Student: The target is a winged helix-turn-helix transcriptional regulator from Demequina: MADNGPDPTLVVSVFARECTSRALFEDVTGKWASLVLLALDEGPRRFGELRRRVEGVSEKMLSQALKTLEGGGMVARTAHPQSPPRVDYELTELGAQVAARLRGLALLLEDTAAARLSD

The starting minibinder, 93 residues long, is: DDDDDRARRRRNSPAYKELYRRLARALERRLAERGREDEFREAAEEAGGDKVDEFQAAAVLLGLSDDIPDALLFFLAGDDDDAREILADFLAQ

Where does it sit?

Tutor: Across the target's helices and neighbouring strands and loops, on a surface mixing charged and nonpolar side chains. Every structure and outcome here is a computed prediction, not a measurement. Residues are the binder's unless marked as the target's, and each step is compared with the reference, the best design so far.

Student: If we introduce D4Y+D53S+F74Y, should the binder improve?

Tutor: No, expect a decline. In the reference, Asp4 hydrogen-bonds to target Ser58, Asp53 to the backbone of target Phe47 and Gly48, and Phe74 rests against target Ser63, Gln64 and Lys67. Serine may be too short to replace Asp53, but the variant cannot be placed reliably, leaving the cause open.

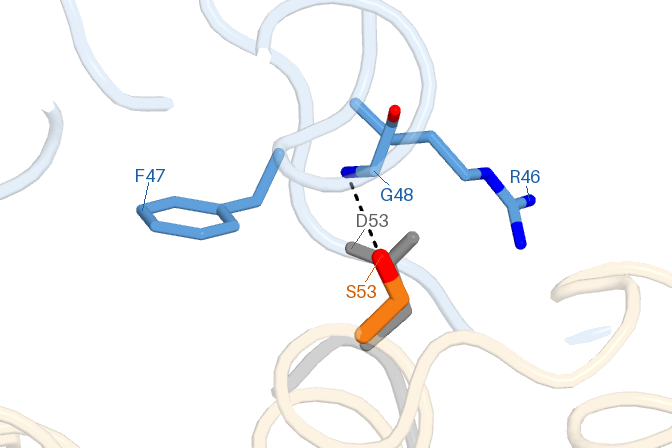
D53S beside target Arg46, Phe47 and Gly48, with the old side chain gray, the new orange and target residues blue. These views use one predicted model apiece and draw its polar contacts as dashes; only those that persist from model to model count as bonds in the text.

Student: Is L27F+E42A+E46D+D70E likely to harm binding?

Tutor: No, it is likely beneficial, and becomes the reference. Asp46, in helix 3, keeps the backbone hydrogen bond to target Arg46 and adds salt bridges to target Arg46 and Arg86. The shorter acid probably positions its charge better, though no mutation is isolated. Glu70 loses the bridge to target Arg77, Ala42 grazes target Pro84, and Phe27 makes no lasting contact.

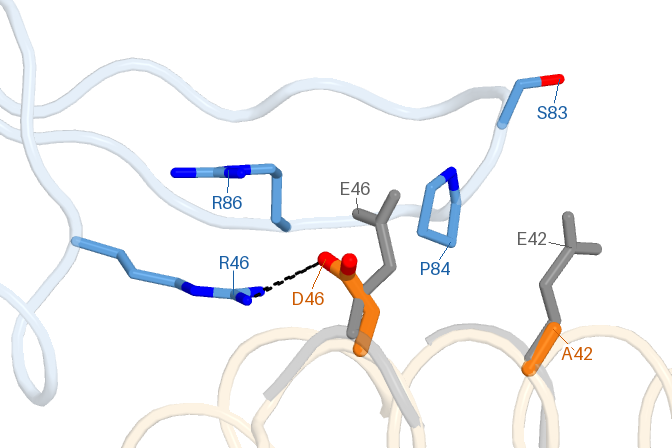
E46D and E42A near target Arg46, Pro84 and Arg86.

Student: Is D4E+Y16F+P69L bad news for binding?

Tutor: No, predicted binding rises, and all three carry forward. Leu69 packs against target Val87, whereas proline only brushes target Arg77, which now pairs with binder Asp66. Leucine may add nonpolar burial and suit helix 5 better. Glu4 keeps the hydrogen bond to target Ser58 and adds packing; Phe16 stays off the interface.

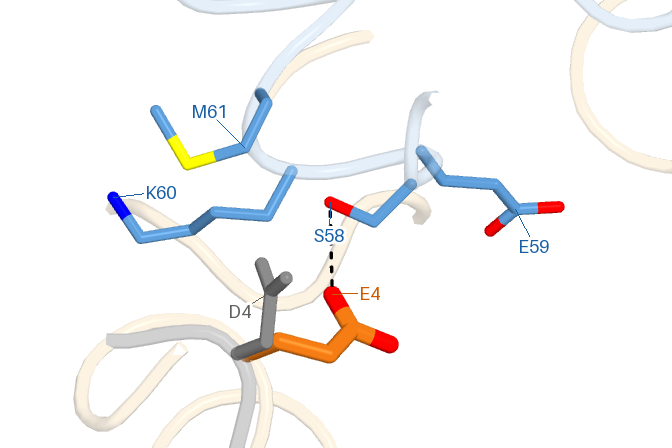
D4E beside target Ser58, Glu59 and Lys60.

Student: Suppose we swap in R6E+A7D. Is that an upgrade?

Tutor: Yes, a predicted upgrade, and the new reference. Unlike arginine, Glu6 engages target Lys60, through a salt bridge. Position 7 leaves that lysine and hydrogen-bonds to the backbone of target Glu59, despite their like charges. Arg10 and Arg11 also bridge to that glutamate, while Glu4 releases target Ser58. Helix 1 seems to match the local charges better overall.

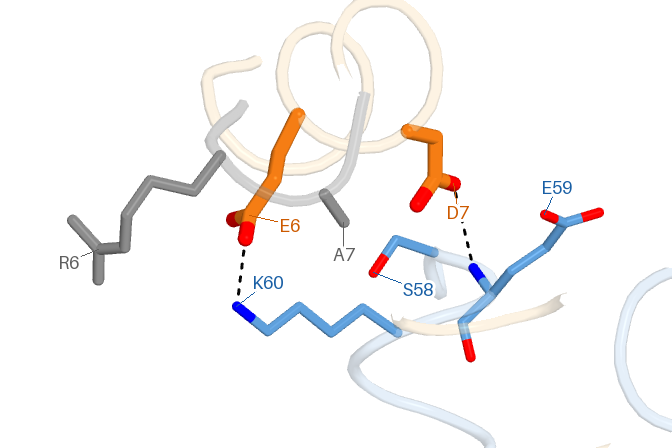
A7D and R6E near target Ser58, Glu59 and Lys60, with the old binder overlaid on the new pose.

Student: Does D5E+I68V+R84V strengthen or weaken the complex?

Tutor: It weakens the modelled complex, so the reference stands. None of these positions steadily touches the target before or after, and Asp80 even gains a bridge to target Lys67. The contacts don't explain the decline.

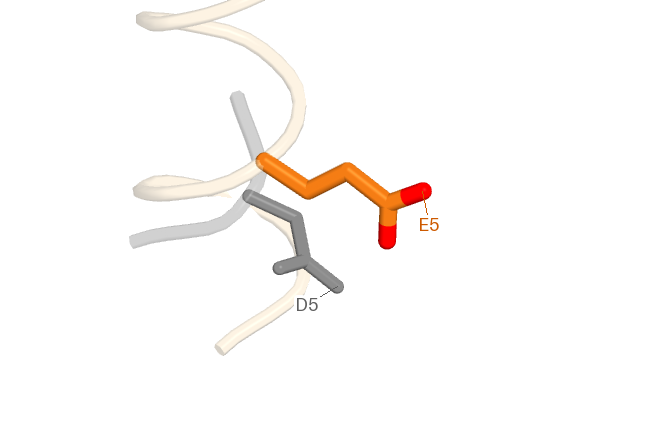
D5E, with no target residue close enough to draw.

Student: Should we expect improvement from D7E+R10D+E39Y+A77W?

Tutor: No, expect a large decline. Glu7 loses the hydrogen bond to target Glu59, and charge-reversed Asp10 loses the bridge to it. Bulky Trp77 lies against target Glu59 and Lys60 without alanine's backbone hydrogen bond to the lysine, while position 39 still only skims target Pro85. Disrupting that polar network plausibly explains the fall.

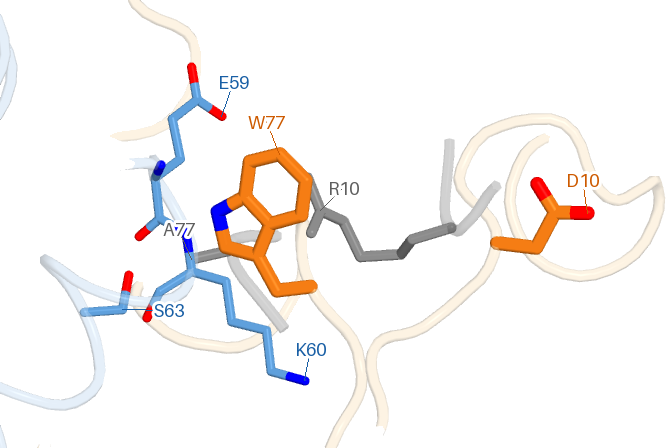
A77W and R10D near target Glu59, Lys60 and Ser63, with the old binder overlaid on the new pose.

Student: Is E39W+A42W+V52L likely to be harmful?

Tutor: Yes, likely harmful. The tryptophans turn glancing contacts into packing on the target's Pro84–Pro85 loop, but Ala43 and Ala57 lose target Pro85, and Leu69 loses target Val87. Leu52, like valine, meets target Phe47. The added bulk may displace a closer fit.

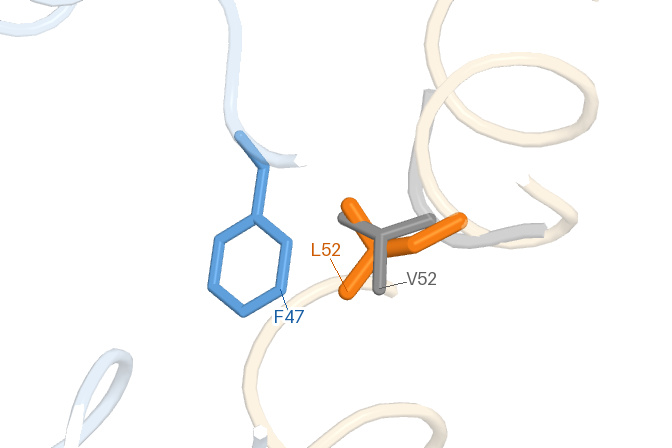
V52L beside target Phe47.

Student: Is R36K+K51E bad news?

Tutor: No, the prediction is neutral, and the reference stays. Neither position holds a target contact before or after, which may be why even a charge reversal is tolerated.

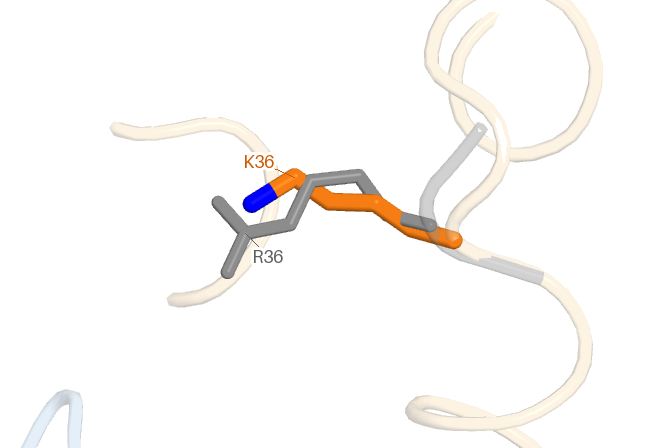
R36K, with no target residue near enough to show.

Student: Would E6Q+E39D+V52T+D53E be an upgrade?

Tutor: No, a predicted downgrade. Glu53 retains the reference's salt bridge to target Arg46 but loses the hydrogen bond to target Phe47's backbone, perhaps through excess length. Thr52 brings a hydroxyl to a nonpolar contact with that phenylalanine. Gln6 releases target Lys60, Asp7 loses target Glu59, and Asp39 remains peripheral, so blame may be shared.

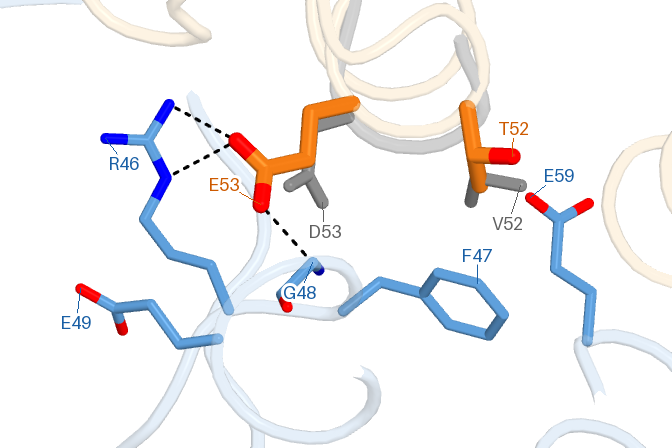
D53E and V52T near target Arg46, Phe47 and Gly48.

Student: Does V60A+L73F strengthen or weaken the complex?

Tutor: It is predicted to weaken it greatly. Ala60 gives up valine's packing on target Pro81 and Pro85. Phe73 keeps leucine's partners and also reaches target Leu66 and Tyr89, yet Leu69 loses target Val87. A gap at 60, crowding at 73, or both could be responsible.

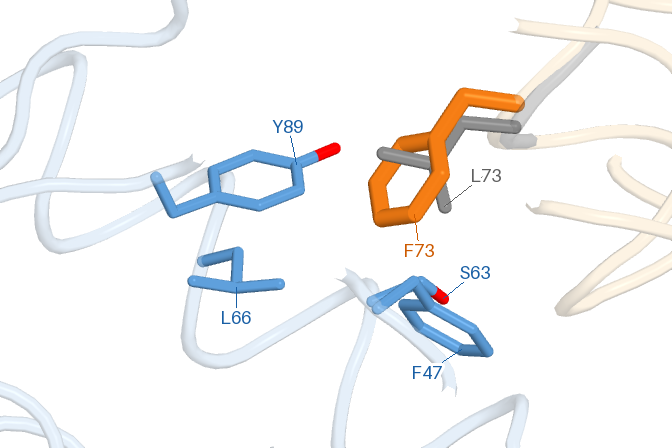
L73F among target Phe47, Ser63, Leu66 and Tyr89.

Student: If we introduce D7S+R10M+D53N+L73M, should the binder improve?

Tutor: No, expect a steep decline. Ser7 and Met10 lose their positions' hold on target Glu59. Asn53 preserves the hydrogen bonds to the target backbone but, being neutral, cannot form a salt bridge with target Arg46. Met73 trades target Ser63 for target Leu66 and Tyr89. Lost charge pairing is a plausible cause.

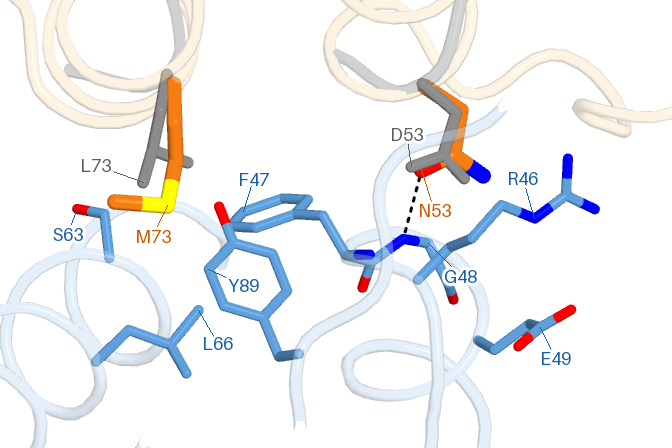
D53N and L73M near target Arg46, Phe47, Leu66 and Tyr89.

Student: Is E6R+D46E+V52A+L69M likely to hurt?

Tutor: Yes, it likely hurts. Glu46 lacks aspartate's bridges to target Arg46 and Arg86, again suggesting that length matters. Arg6 loses target Lys60, Met69 only grazes target Val87, and Asp7 parts from target Glu59. Ala52 still meets target Phe47.

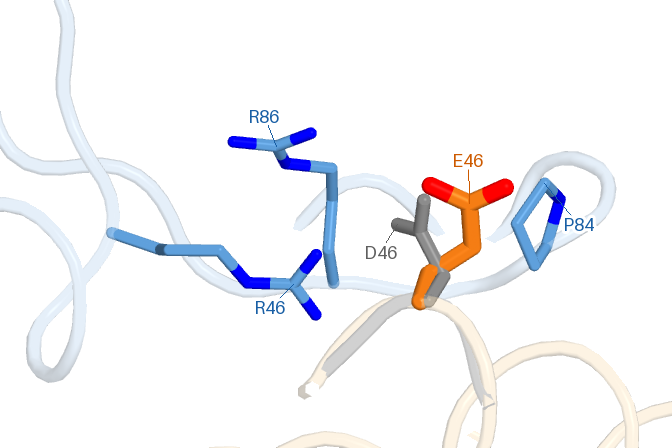
D46E beside target Arg46, Pro84 and Arg86.

Student: Frankly, is L61N+D66N bad news?

Tutor: Yes, predicted binding suffers badly. In the reference, Leu61 covers target Pro85 and Asp66 pairs with target Arg77. Asparagine removes the former's nonpolar surface and the latter's charge. Either could matter, but the variant has no dependable pose to inspect.

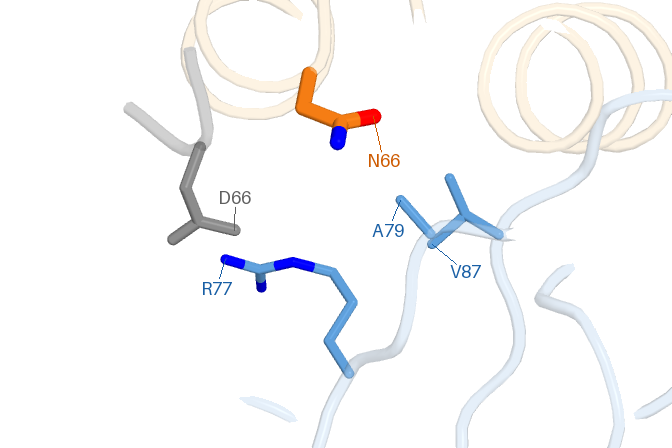
D66N near target Arg77, Ala79 and Val87, with the variant overlaid on the earlier pose.

Student: Suppose we swap in R10A+R11N+A57E+E70D. An upgrade?

Tutor: No, a computed downgrade. Glu57 gains a bridge to target Arg46, Asp70 to target Arg77, and Lys51 to target Glu59. However, helix 1 loses its arginine bridges and Asp7's hydrogen bond to that glutamate. The new pairs apparently fail to compensate.

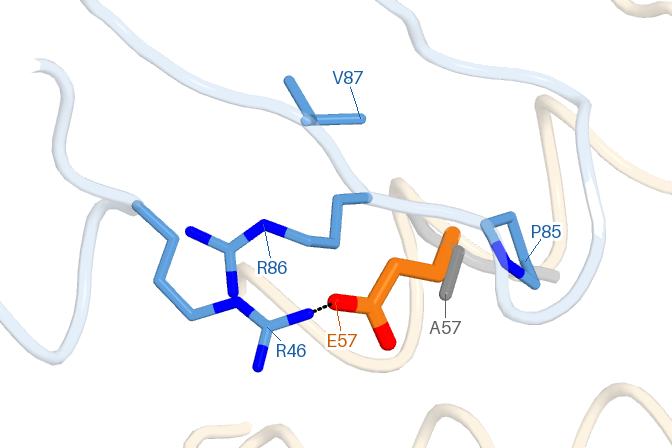
A57E near target Arg46, Pro85 and Arg86.

Student: Does E6Q+A42L strengthen or weaken the complex?

Tutor: Neither, by prediction, so the reference holds. Gln6 loses the bridge to target Lys60, and Leu42 loses alanine's faint touch on target Pro84. That bridge therefore looks dispensable, hinting that A7D, or removing Arg6, matters more in the earlier gain.

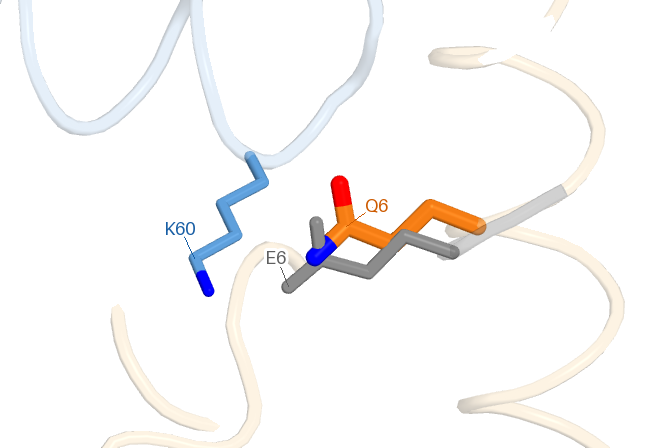
E6Q beside target Lys60.

Student: Should we expect improvement from D7Y+G78E?

Tutor: No, expect a decline. Tyr7 still hydrogen-bonds to target Glu59, and Glu78 adds a hydrogen bond to target Ser63. But Arg10 loses its bridge to target Glu59, and Ala77 its backbone bond to target Lys60. The larger side chains may prevent a close approach.

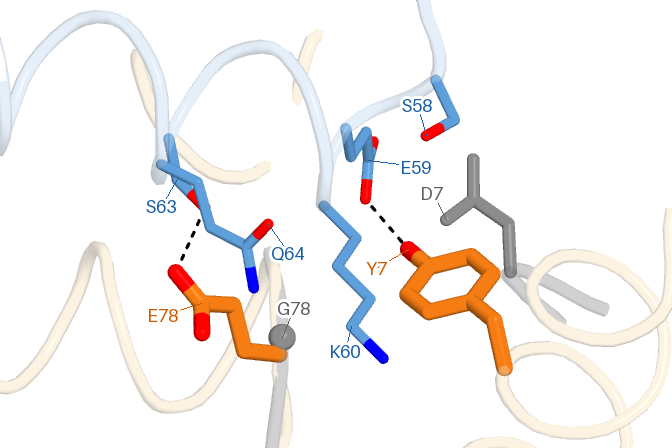
D7Y and G78E near target Glu59, Lys60 and Ser63.

Student: Which design is best overall?

Tutor: The one carrying D4E+R6E+A7D+Y16F+L27F+E42A+E46D+P69L+D70E, predicted to be far better than the start, with a confidently modelled interface: DDDEDEDRRRRNSPAFKELYRRLARAFERRLAERGREDEFRAAAEDAGGDKVDEFQAAAVLLGLSDDILEALLFFLAGDDDDAREILADFLAQ

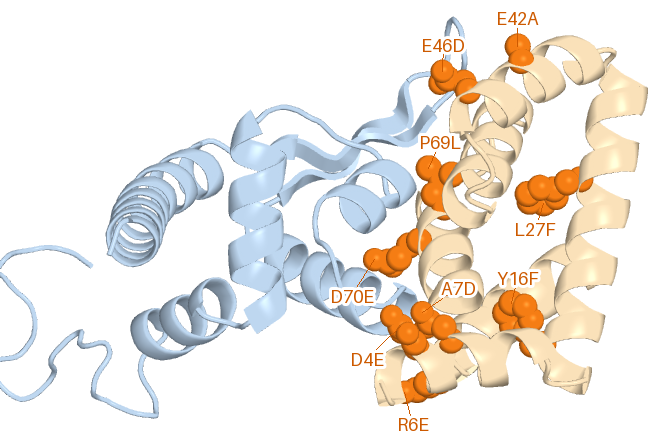
The final complex, with the target pale blue, the binder pale orange and side chains differing from the start as orange spheres.

Student: What does this target want from a binder?

Tutor: The predictions favor short acids at its basic patches: Asp46 by target Arg46 and Arg86, Asp53 by target Arg46 and the adjoining backbone, and Asp66 by target Arg77. Around target Glu59, they favor Asp7 for its backbone and Arg10 and Arg11 for its charge.

For packing, they prefer medium-sized nonpolar side chains: Val52 and Leu73 on target Phe47, Val60 and Leu61 on the target's proline-rich loop, and Leu69 on target Val87.

They disfavor lengthening the acids at 7, 46 and 53, removing the charges above, shrinking Val60, making Leu61 polar, or crowding in large aromatics, even when new contacts appear. Because the mutations come in groups, each preference remains an inference.